Biochemist: Which surface does this minibinder cover on its target, the anti-sigma factor antagonist from Nocardia?

The target sequence is: MSRAVSIPHRAGPPRRAIAAQPPGPRDRLRVSLTAPSDTITLCALAGEVDFYTAELLRSRLFGALGNRASTVVVDLSRVTFFGVAGLRVLLEARARVEADGHRIRLVTGARCVDRLLAAARDVAVFDIADNLADAVLAA

The 78-residue starting binder is: NDSDFEEVTVNTGGEDRVIFPVRIKDKDGREVVVVVFIFLDPDGDWQVESLAAGMPPVKTRVRENEDGNVVVKLLILN

Folding the sequences together gives this model.
Amino acid sequence: MSRAVSIPHRAGPPRRAIAAQPPGPRDRLRVSLTAPSDTITLCALAGEVDFYTAELLRSRLFGALGNRASTVVVDLSRVTFFGVAGLRVLLEARARVEADGHRIRLVTGARCVDRLLAAARDVAVFDIADNLADAVLAA
Amino acid sequence: NDSDFEEVTVNTGGEDRVIFPVRIKDKDGREVVVVVFIFLDPDGDWQVESLAAGMPPVKTRVRENEDGNVVVKLLILN
Repeated sequence: MSRAVSIPHRAGPPRRAIAAQPPGPRDRLRVSLTAPSDTITLCALAGEVDFYTAELLRSRLFGALGNRASTVVVDLSRVTFFGVAGLRVLLEARARVEADGHRIRLVTGARCVDRLLAAARDVAVFDIADNLADAVLAA
Repeated sequence: NDSDFEEVTVNTGGEDRVIFPVRIKDKDGREVVVVVFIFLDPDGDWQVESLAAGMPPVKTRVRENEDGNVVVKLLILN
């Protein structure tokens, strides 16, 4: 009762989850797959990678891993939410890519991604590029 | 001793998502780092995801206590 009405210093922004059915995964996460060169597959993400959207990411990313490119670049710089479900997908993708003798690189810089990777540094370490140009050129 | 779980109380500071590592011990007394991610779902309910290094698997549950803090319960499987 009192929590709904008078939580004084907790009266930050309203919690988005209170009101409505969330939009579907395709409305919350965009996955763009391109091949900038014969050696690079680029998977660029925009939006939210969470419990609900992680399967969309998995399907799109793993569908592209059958390419002959020696480097997979995942661009996370426009991600606005990135949780453990997304991290699991990236770990699985890394394992599959490296089993083929290939390489996966992440482009970071979004605050939510940087926080997750910092918290997970004892559990998961990735090859990081500061920006997309560096990730593509150094490949 | 008789408990197979640990609890962590989180002051969210009004945030709708919080991530942090937790050190717990497995059944052999070895430290395991668990990355814990709590967040509000669209229905307004707290959810939790976790990722542990190595074995054994860790199950997590989450609830909100009377003080408005979030309590994460970590259960070490096996």

Structural biologist: The binder lays its strands across a largely hydrophobic patch, formed by the target helices bearing V84 and A119 and the loop around F81. The structures and binding effects here all come from computation, not measurement.

Biochemist: Take the starting binder as the current lead. If E49K were adopted, would it be worth keeping?

Structural biologist: No, predicted binding declines. E49, on strand 4, rests against target V84 and hydrogen-bonds to the backbone of V84 and A85. Lysine cannot accept such bonds, which may be why this candidate has no reliable pose.

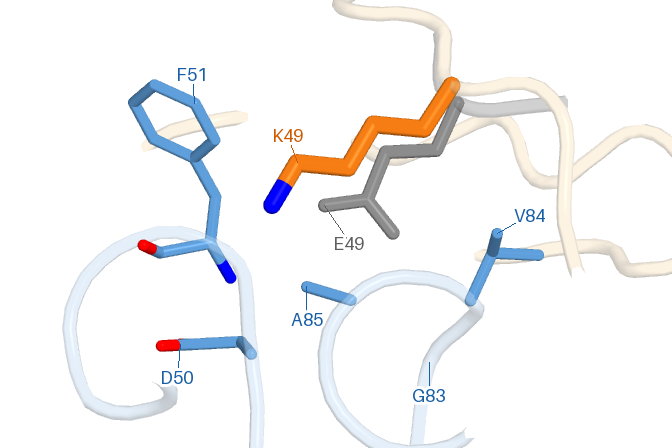
E49K is laid onto the earlier pose near target G83, V84 and A85, with the old side chain gray, the new one orange and target residues blue. In every panel, a dashed line is a polar contact in that particular model; the description keeps to bonds found in a majority of the models.

Biochemist: How do you rate I19W together with E49V?

Structural biologist: Harmful, by the predictions. I19, on strand 2, sits against target L116 and A119, where tryptophan may be too bulky, and valine lacks the hydrogen-bonding carboxylate of E49. The new placement is uncertain, and either mutation could be responsible.

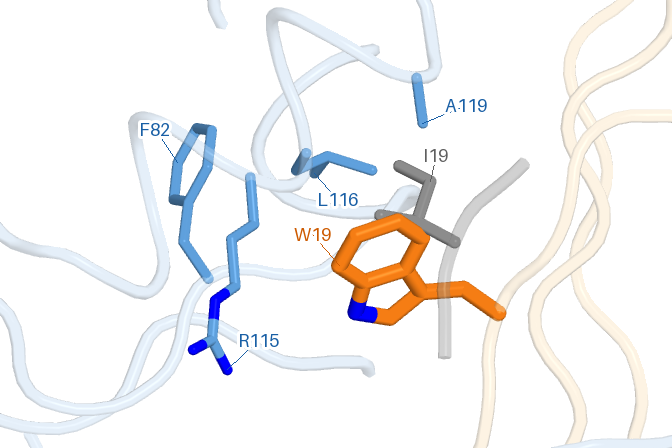
I19W is shown with target F82, R115, L116 and A119.

Biochemist: Does the candidate with V33T and E49F still hold onto the target as well?

Structural biologist: No, it is predicted to hold less well. Threonine adds polarity where V33, on strand 3, meets target D122 and V123, while phenylalanine removes the carboxylate at 49. No dependable pose emerges, and the effects cannot be separated.

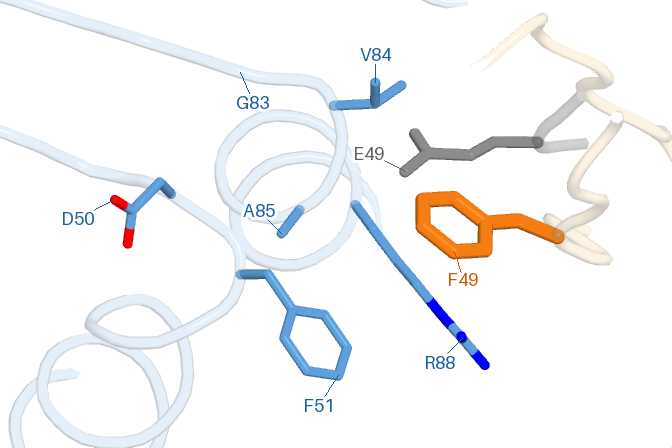
E49F is shown with target F51, V84, A85 and R88.

Biochemist: Does P42Q impair binding?

Structural biologist: No, predicted binding is left intact. The loop proline only grazes target R16 and A17, whereas glutamine lies against target P22. The pose shifts, with binder E7 making backbone bonds to target M1 and R3, and binder V8 meeting target V5. These bring no clear advantage, so the lead stays.

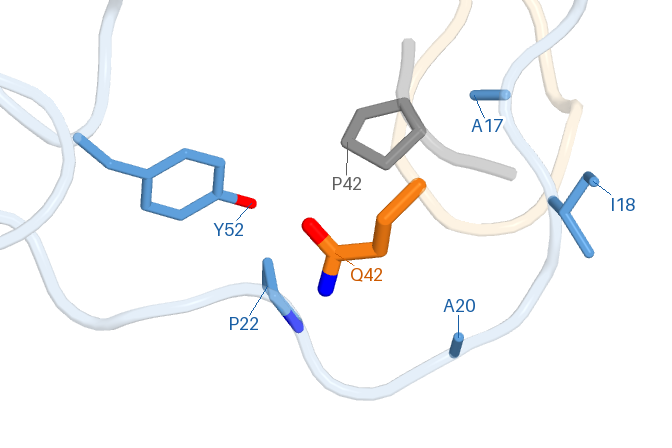
P42Q is shown with target A17, I18, P22 and Y52.

Biochemist: Would F39R be worth keeping?

Structural biologist: No, computed binding declines. F39, on strand 3, lies against target F81. Replacing that aromatic contact with a flexible, charged side chain plausibly costs hydrophobic packing, though the arginine cannot be placed with confidence.

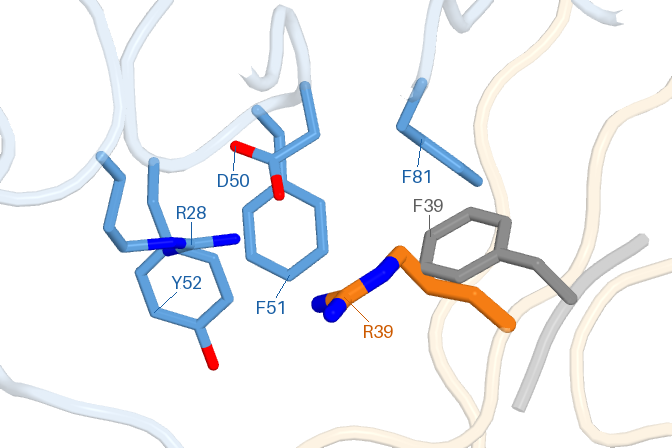
F39R is shown with target R28, D50, F51, Y52 and F81.

Biochemist: How does S50D rate?

Structural biologist: It is expected to be harmful. S50, on strand 4, bonds to target R88 through its backbone. Aspartate might seem a good partner for arginine, but this candidate has no convincing pose, and the contacts do not explain why.

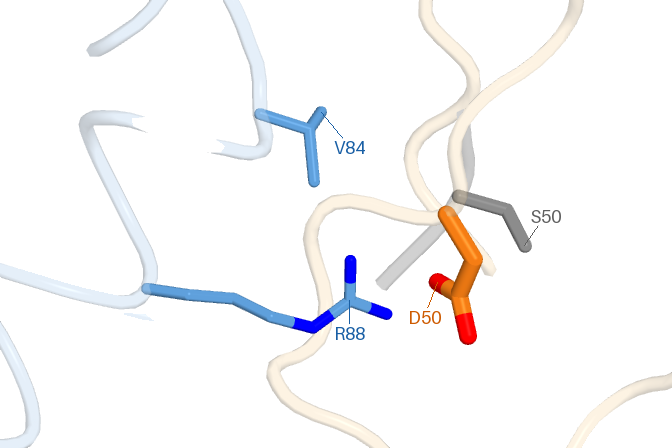
S50D is laid onto the earlier pose near target V84 and R88.

Biochemist: With E49A and G68E, does the binder hold on as well?

Structural biologist: No, its modelled hold weakens, and its position becomes uncertain. G68, on strand 6, has no lasting target contact, while alanine removes E49's bonds to the target backbone. That makes E49A the likelier cause, although G68E could disturb the fold.

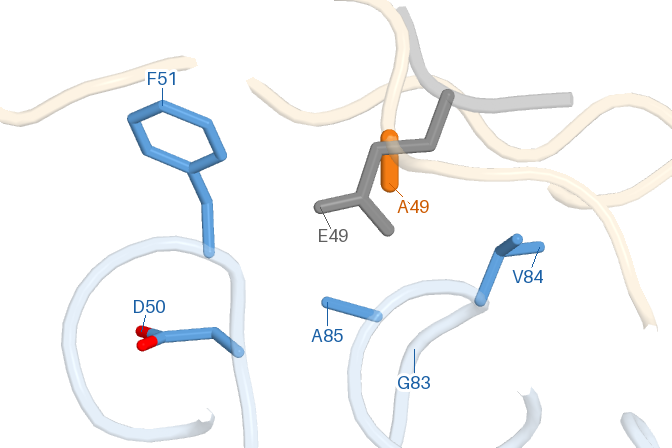
E49A is laid onto the earlier pose near target G83, V84 and A85.

Biochemist: Does E49Y impair binding?

Structural biologist: Yes, predicted binding is impaired, again without a trustworthy pose. Tyrosine can hydrogen-bond, but its large neutral ring is probably a poor substitute for a carboxylate beside target V84 and A85. Every replacement of E49 so far belongs to a worse candidate.

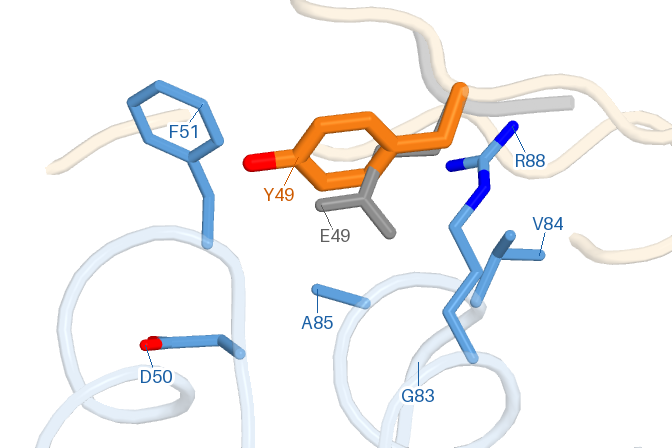
E49Y is laid onto the earlier pose near target V84, A85 and R88.

Biochemist: If F37Y were adopted, would it help?

Structural biologist: No, binding is expected to decline. F37, on strand 3, lies against target F81 and G83. The added hydroxyl may crowd that spot or lack a partner, but the structure is too uncertain to say.

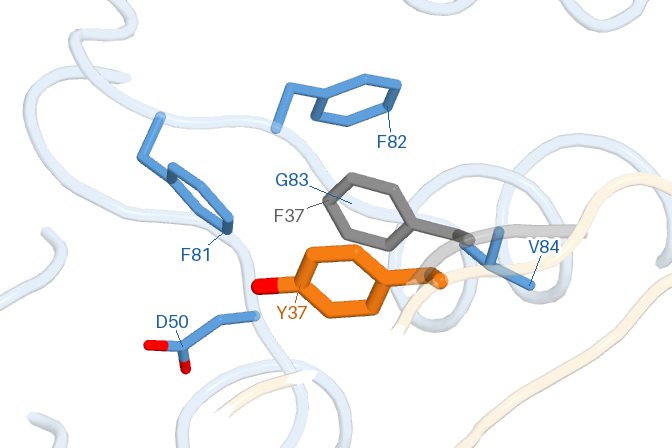
F37Y is shown with target D50, F81, G83 and V84.

Biochemist: How do you rate F37E?

Structural biologist: Highly beneficial in the predictions, and it becomes the current lead. In place of the ring's contacts with target F81 and G83, glutamate touches V84 and hydrogen-bonds to its backbone. Target V84 begins a helix, where exposed amide groups generally welcome a negative charge that neither phenylalanine nor tyrosine offers.

The pose also shifts. Binder E7 meets target S2 and pairs with the backbone of R3, and binder V8 meets target V5. Meanwhile I19 leaves target A119, F39 leaves target F81, and E49 gives up its bond to target V84. The gain may reflect this whole rearrangement.

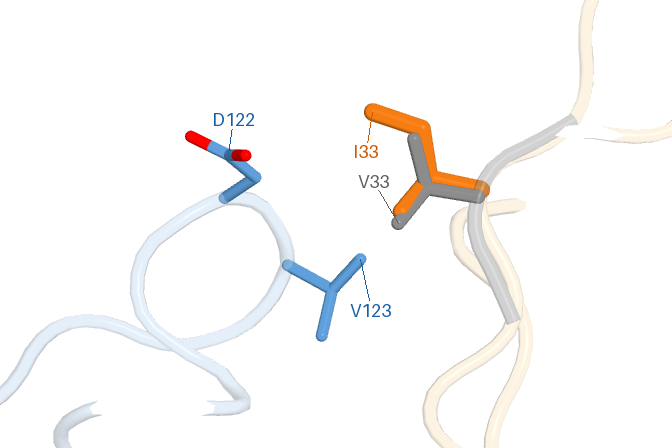
V33I is shown with target D122 and V123.

Biochemist: And does V33I, made on the starting binder before F37E is adopted, hold on as well as that binder?

Structural biologist: Yes, just as well in the predictions. Isoleucine keeps valine's contacts with target D122 and V123, while the pose shifts and binder L51 loses target V123. The extra carbon seems to add nothing, so only F37E is carried forward.

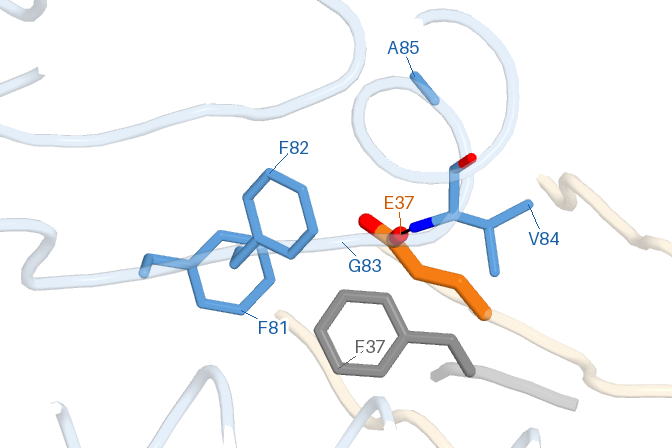
F37E is shown with target F81, G83, V84 and A85.

Biochemist: On the F37E lead, do N11R and L40T together impair binding?

Structural biologist: No, computed binding is about the same, and neither is kept. N11, on strand 1, only brushes target I7 and H9, whereas R11 touches target S6 and pairs with the backbone of V5 and I7. Such backbone bonds do not require arginine. Position 40, on strand 3, scarcely reaches target Y52 with either side chain.

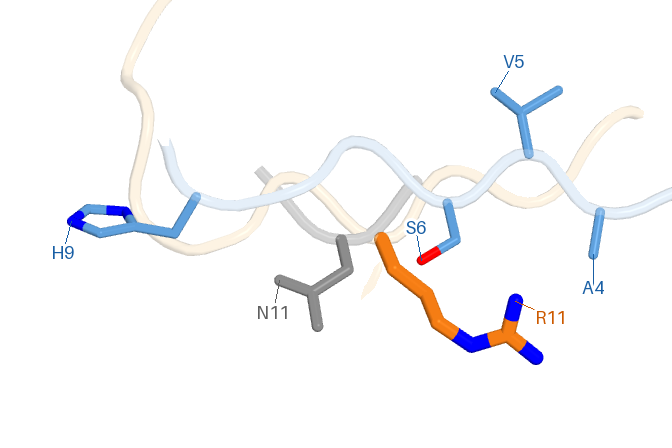
N11R is shown with target A4, V5, S6 and H9.

Biochemist: Would F39V be worth adopting?

Structural biologist: No, predicted binding declines sharply. In the current lead F39 nestles against target F51 and Y52, and valine apparently cannot reach them. Binder R17 also loses its salt bridge to target E48, I19 loses target F81, and P42 loses target Y52. Together with F39R, this suggests the ring supports a whole region of the interface.

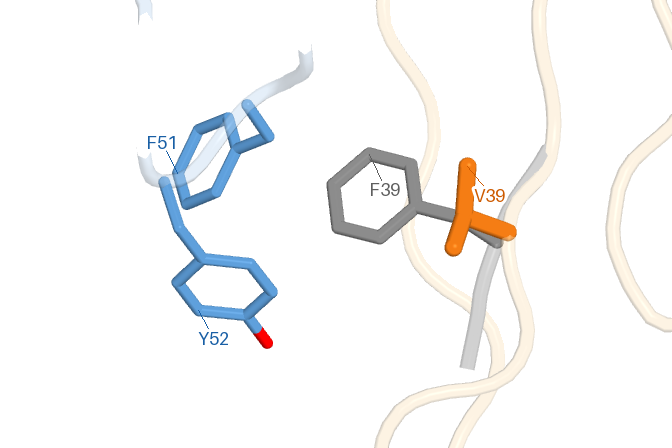
F39V is shown with target F51 and Y52.

Biochemist: How does S50A rate?

Structural biologist: Beneficial, as modelled, and it joins F37E in the current lead. Serine here only skims target V84, while alanine's backbone bonds to target R88. Binder N11 gains target S6 and I7, and V35 gains target V84, although the contacts of R17, F20 and A53 with target E48, I7 and V123, respectively, disappear. A small nonpolar residue may let the strand settle better than serine or aspartate does.

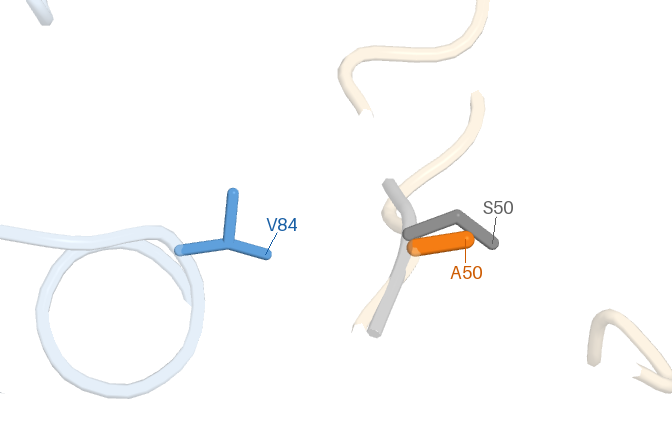
S50A is shown with target V84.

Biochemist: Does the candidate adding V33P and V35L hold on as well?

Structural biologist: Yes, and even better by prediction, so both strand 3 mutations enter the current lead. Proline keeps target D122 but releases V123. Leucine keeps target V84 and A120 and trades V123 for A119. Its longer side chain may fill the space between the helices better, but neither mutation can be credited alone.

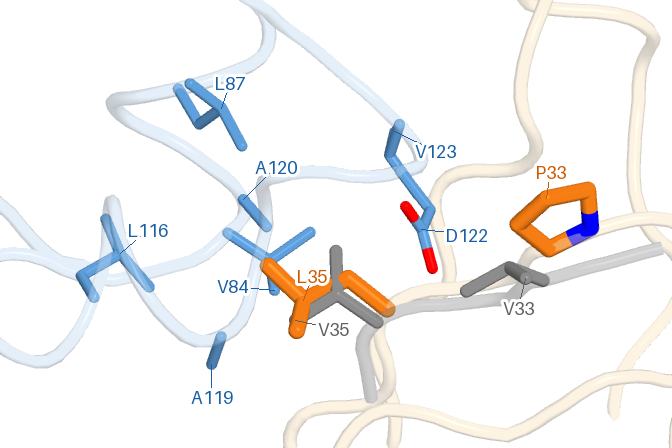
V35L and V33P are shown with target V84, A119, A120, D122 and V123.

Biochemist: Does E15A impair binding?

Structural biologist: No, modelled binding is left intact, and the lead stays. This loop position loses its salt bridge to target R10. Binder E6 also loses its bridge to target R3, and E7 its backbone bonds to target M1 and R3. These polar contacts may contribute little because water competes for them.

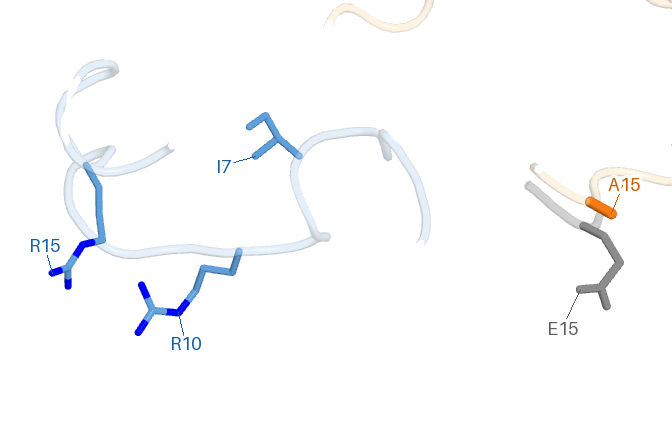
E15A is shown with target I7, R10 and R15.

Biochemist: Would D16E be worth keeping?

Structural biologist: Not especially; predicted binding barely changes. The loop aspartate touches target R15. The longer glutamate adds a salt bridge there and reaches target R16, bonding to its backbone. Ordering flexible loops may cost as much as these contacts return.

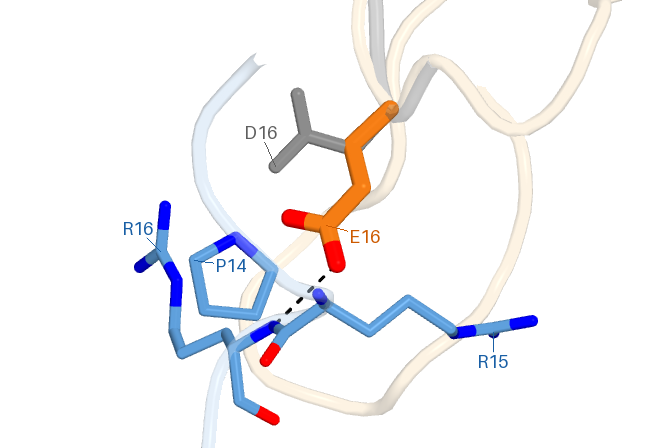
D16E is shown with target P14, R15 and R16.

Biochemist: How do you rate A53P?

Structural biologist: Neutral, as computed, so it is not kept. The loop alanine hardly meets target D122 and V123, while proline rests on V123. Binder R17 regains its salt bridge to target E48, but L51 loses target R88, so the changes may cancel.

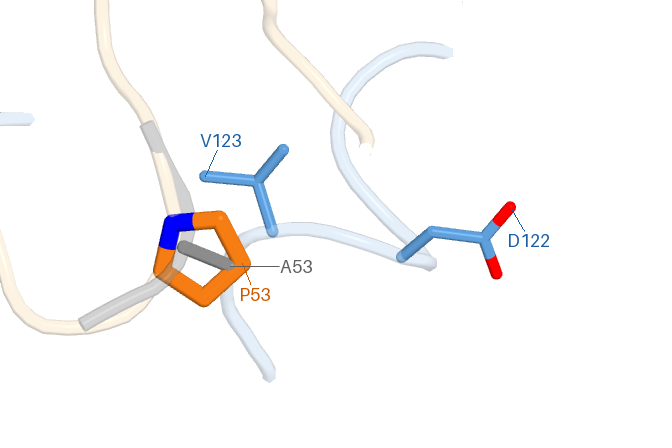
A53P is shown with target D122 and V123.

Biochemist: Does the V8L candidate hold on as well?

Structural biologist: Yes, it is expected to hold just as well, and the lead is unchanged. On strand 1, valine touches target R3 and V5, and leucine only R3. Binder T9 gains a hydrogen bond to target S2 and F20 meets target I7, while E6 loses its bridge to target R3 and E7 its bond to target M1. It looks like an even trade.

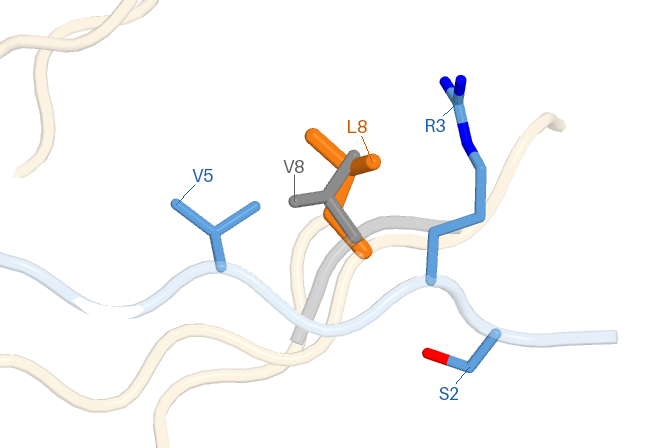
V8L is shown with target S2, R3 and V5.

Biochemist: Which candidate ranks best overall?

Structural biologist: The one carrying V33P, V35L, F37E and S50A. It is predicted to bind far better than the start, with a confidently modelled interface.

Its sequence is: NDSDFEEVTVNTGGEDRVIFPVRIKDKDGREVPVLVEIFLDPDGDWQVEALAAGMPPVKTRVRENEDGNVVVKLLILN

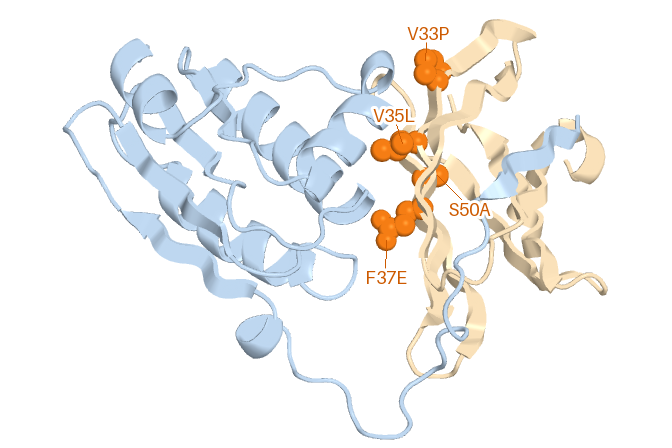
The whole final complex shows the target in pale blue and the binder in pale orange, with side chains that differ from the start as orange spheres.

Biochemist: What does this target want from a binder?

Structural biologist: The predictions favor a carboxylate at the start of the target's V84 helix, supplied by binder E37, with E49 nearby bridging to target R88. Around that they favor hydrophobic packing: aromatic F39 against target F51 and Y52, I19 against target F81 and L116, L35 against target V84, A119 and A120, and L51 against target L87, L91 and V123. L35 is supported only in combination with P33. Position 50 does best with a small alanine, its backbone bonding to target R88.

Binder strand 1 pairs with the target's N-terminal strand, but the side-chain changes tried there and in the loops make little predicted difference. The predictions argue against losing the ring at 39 and, at least in the starting binder, against replacing E49 or placing tyrosine at 37 or aspartate at 50.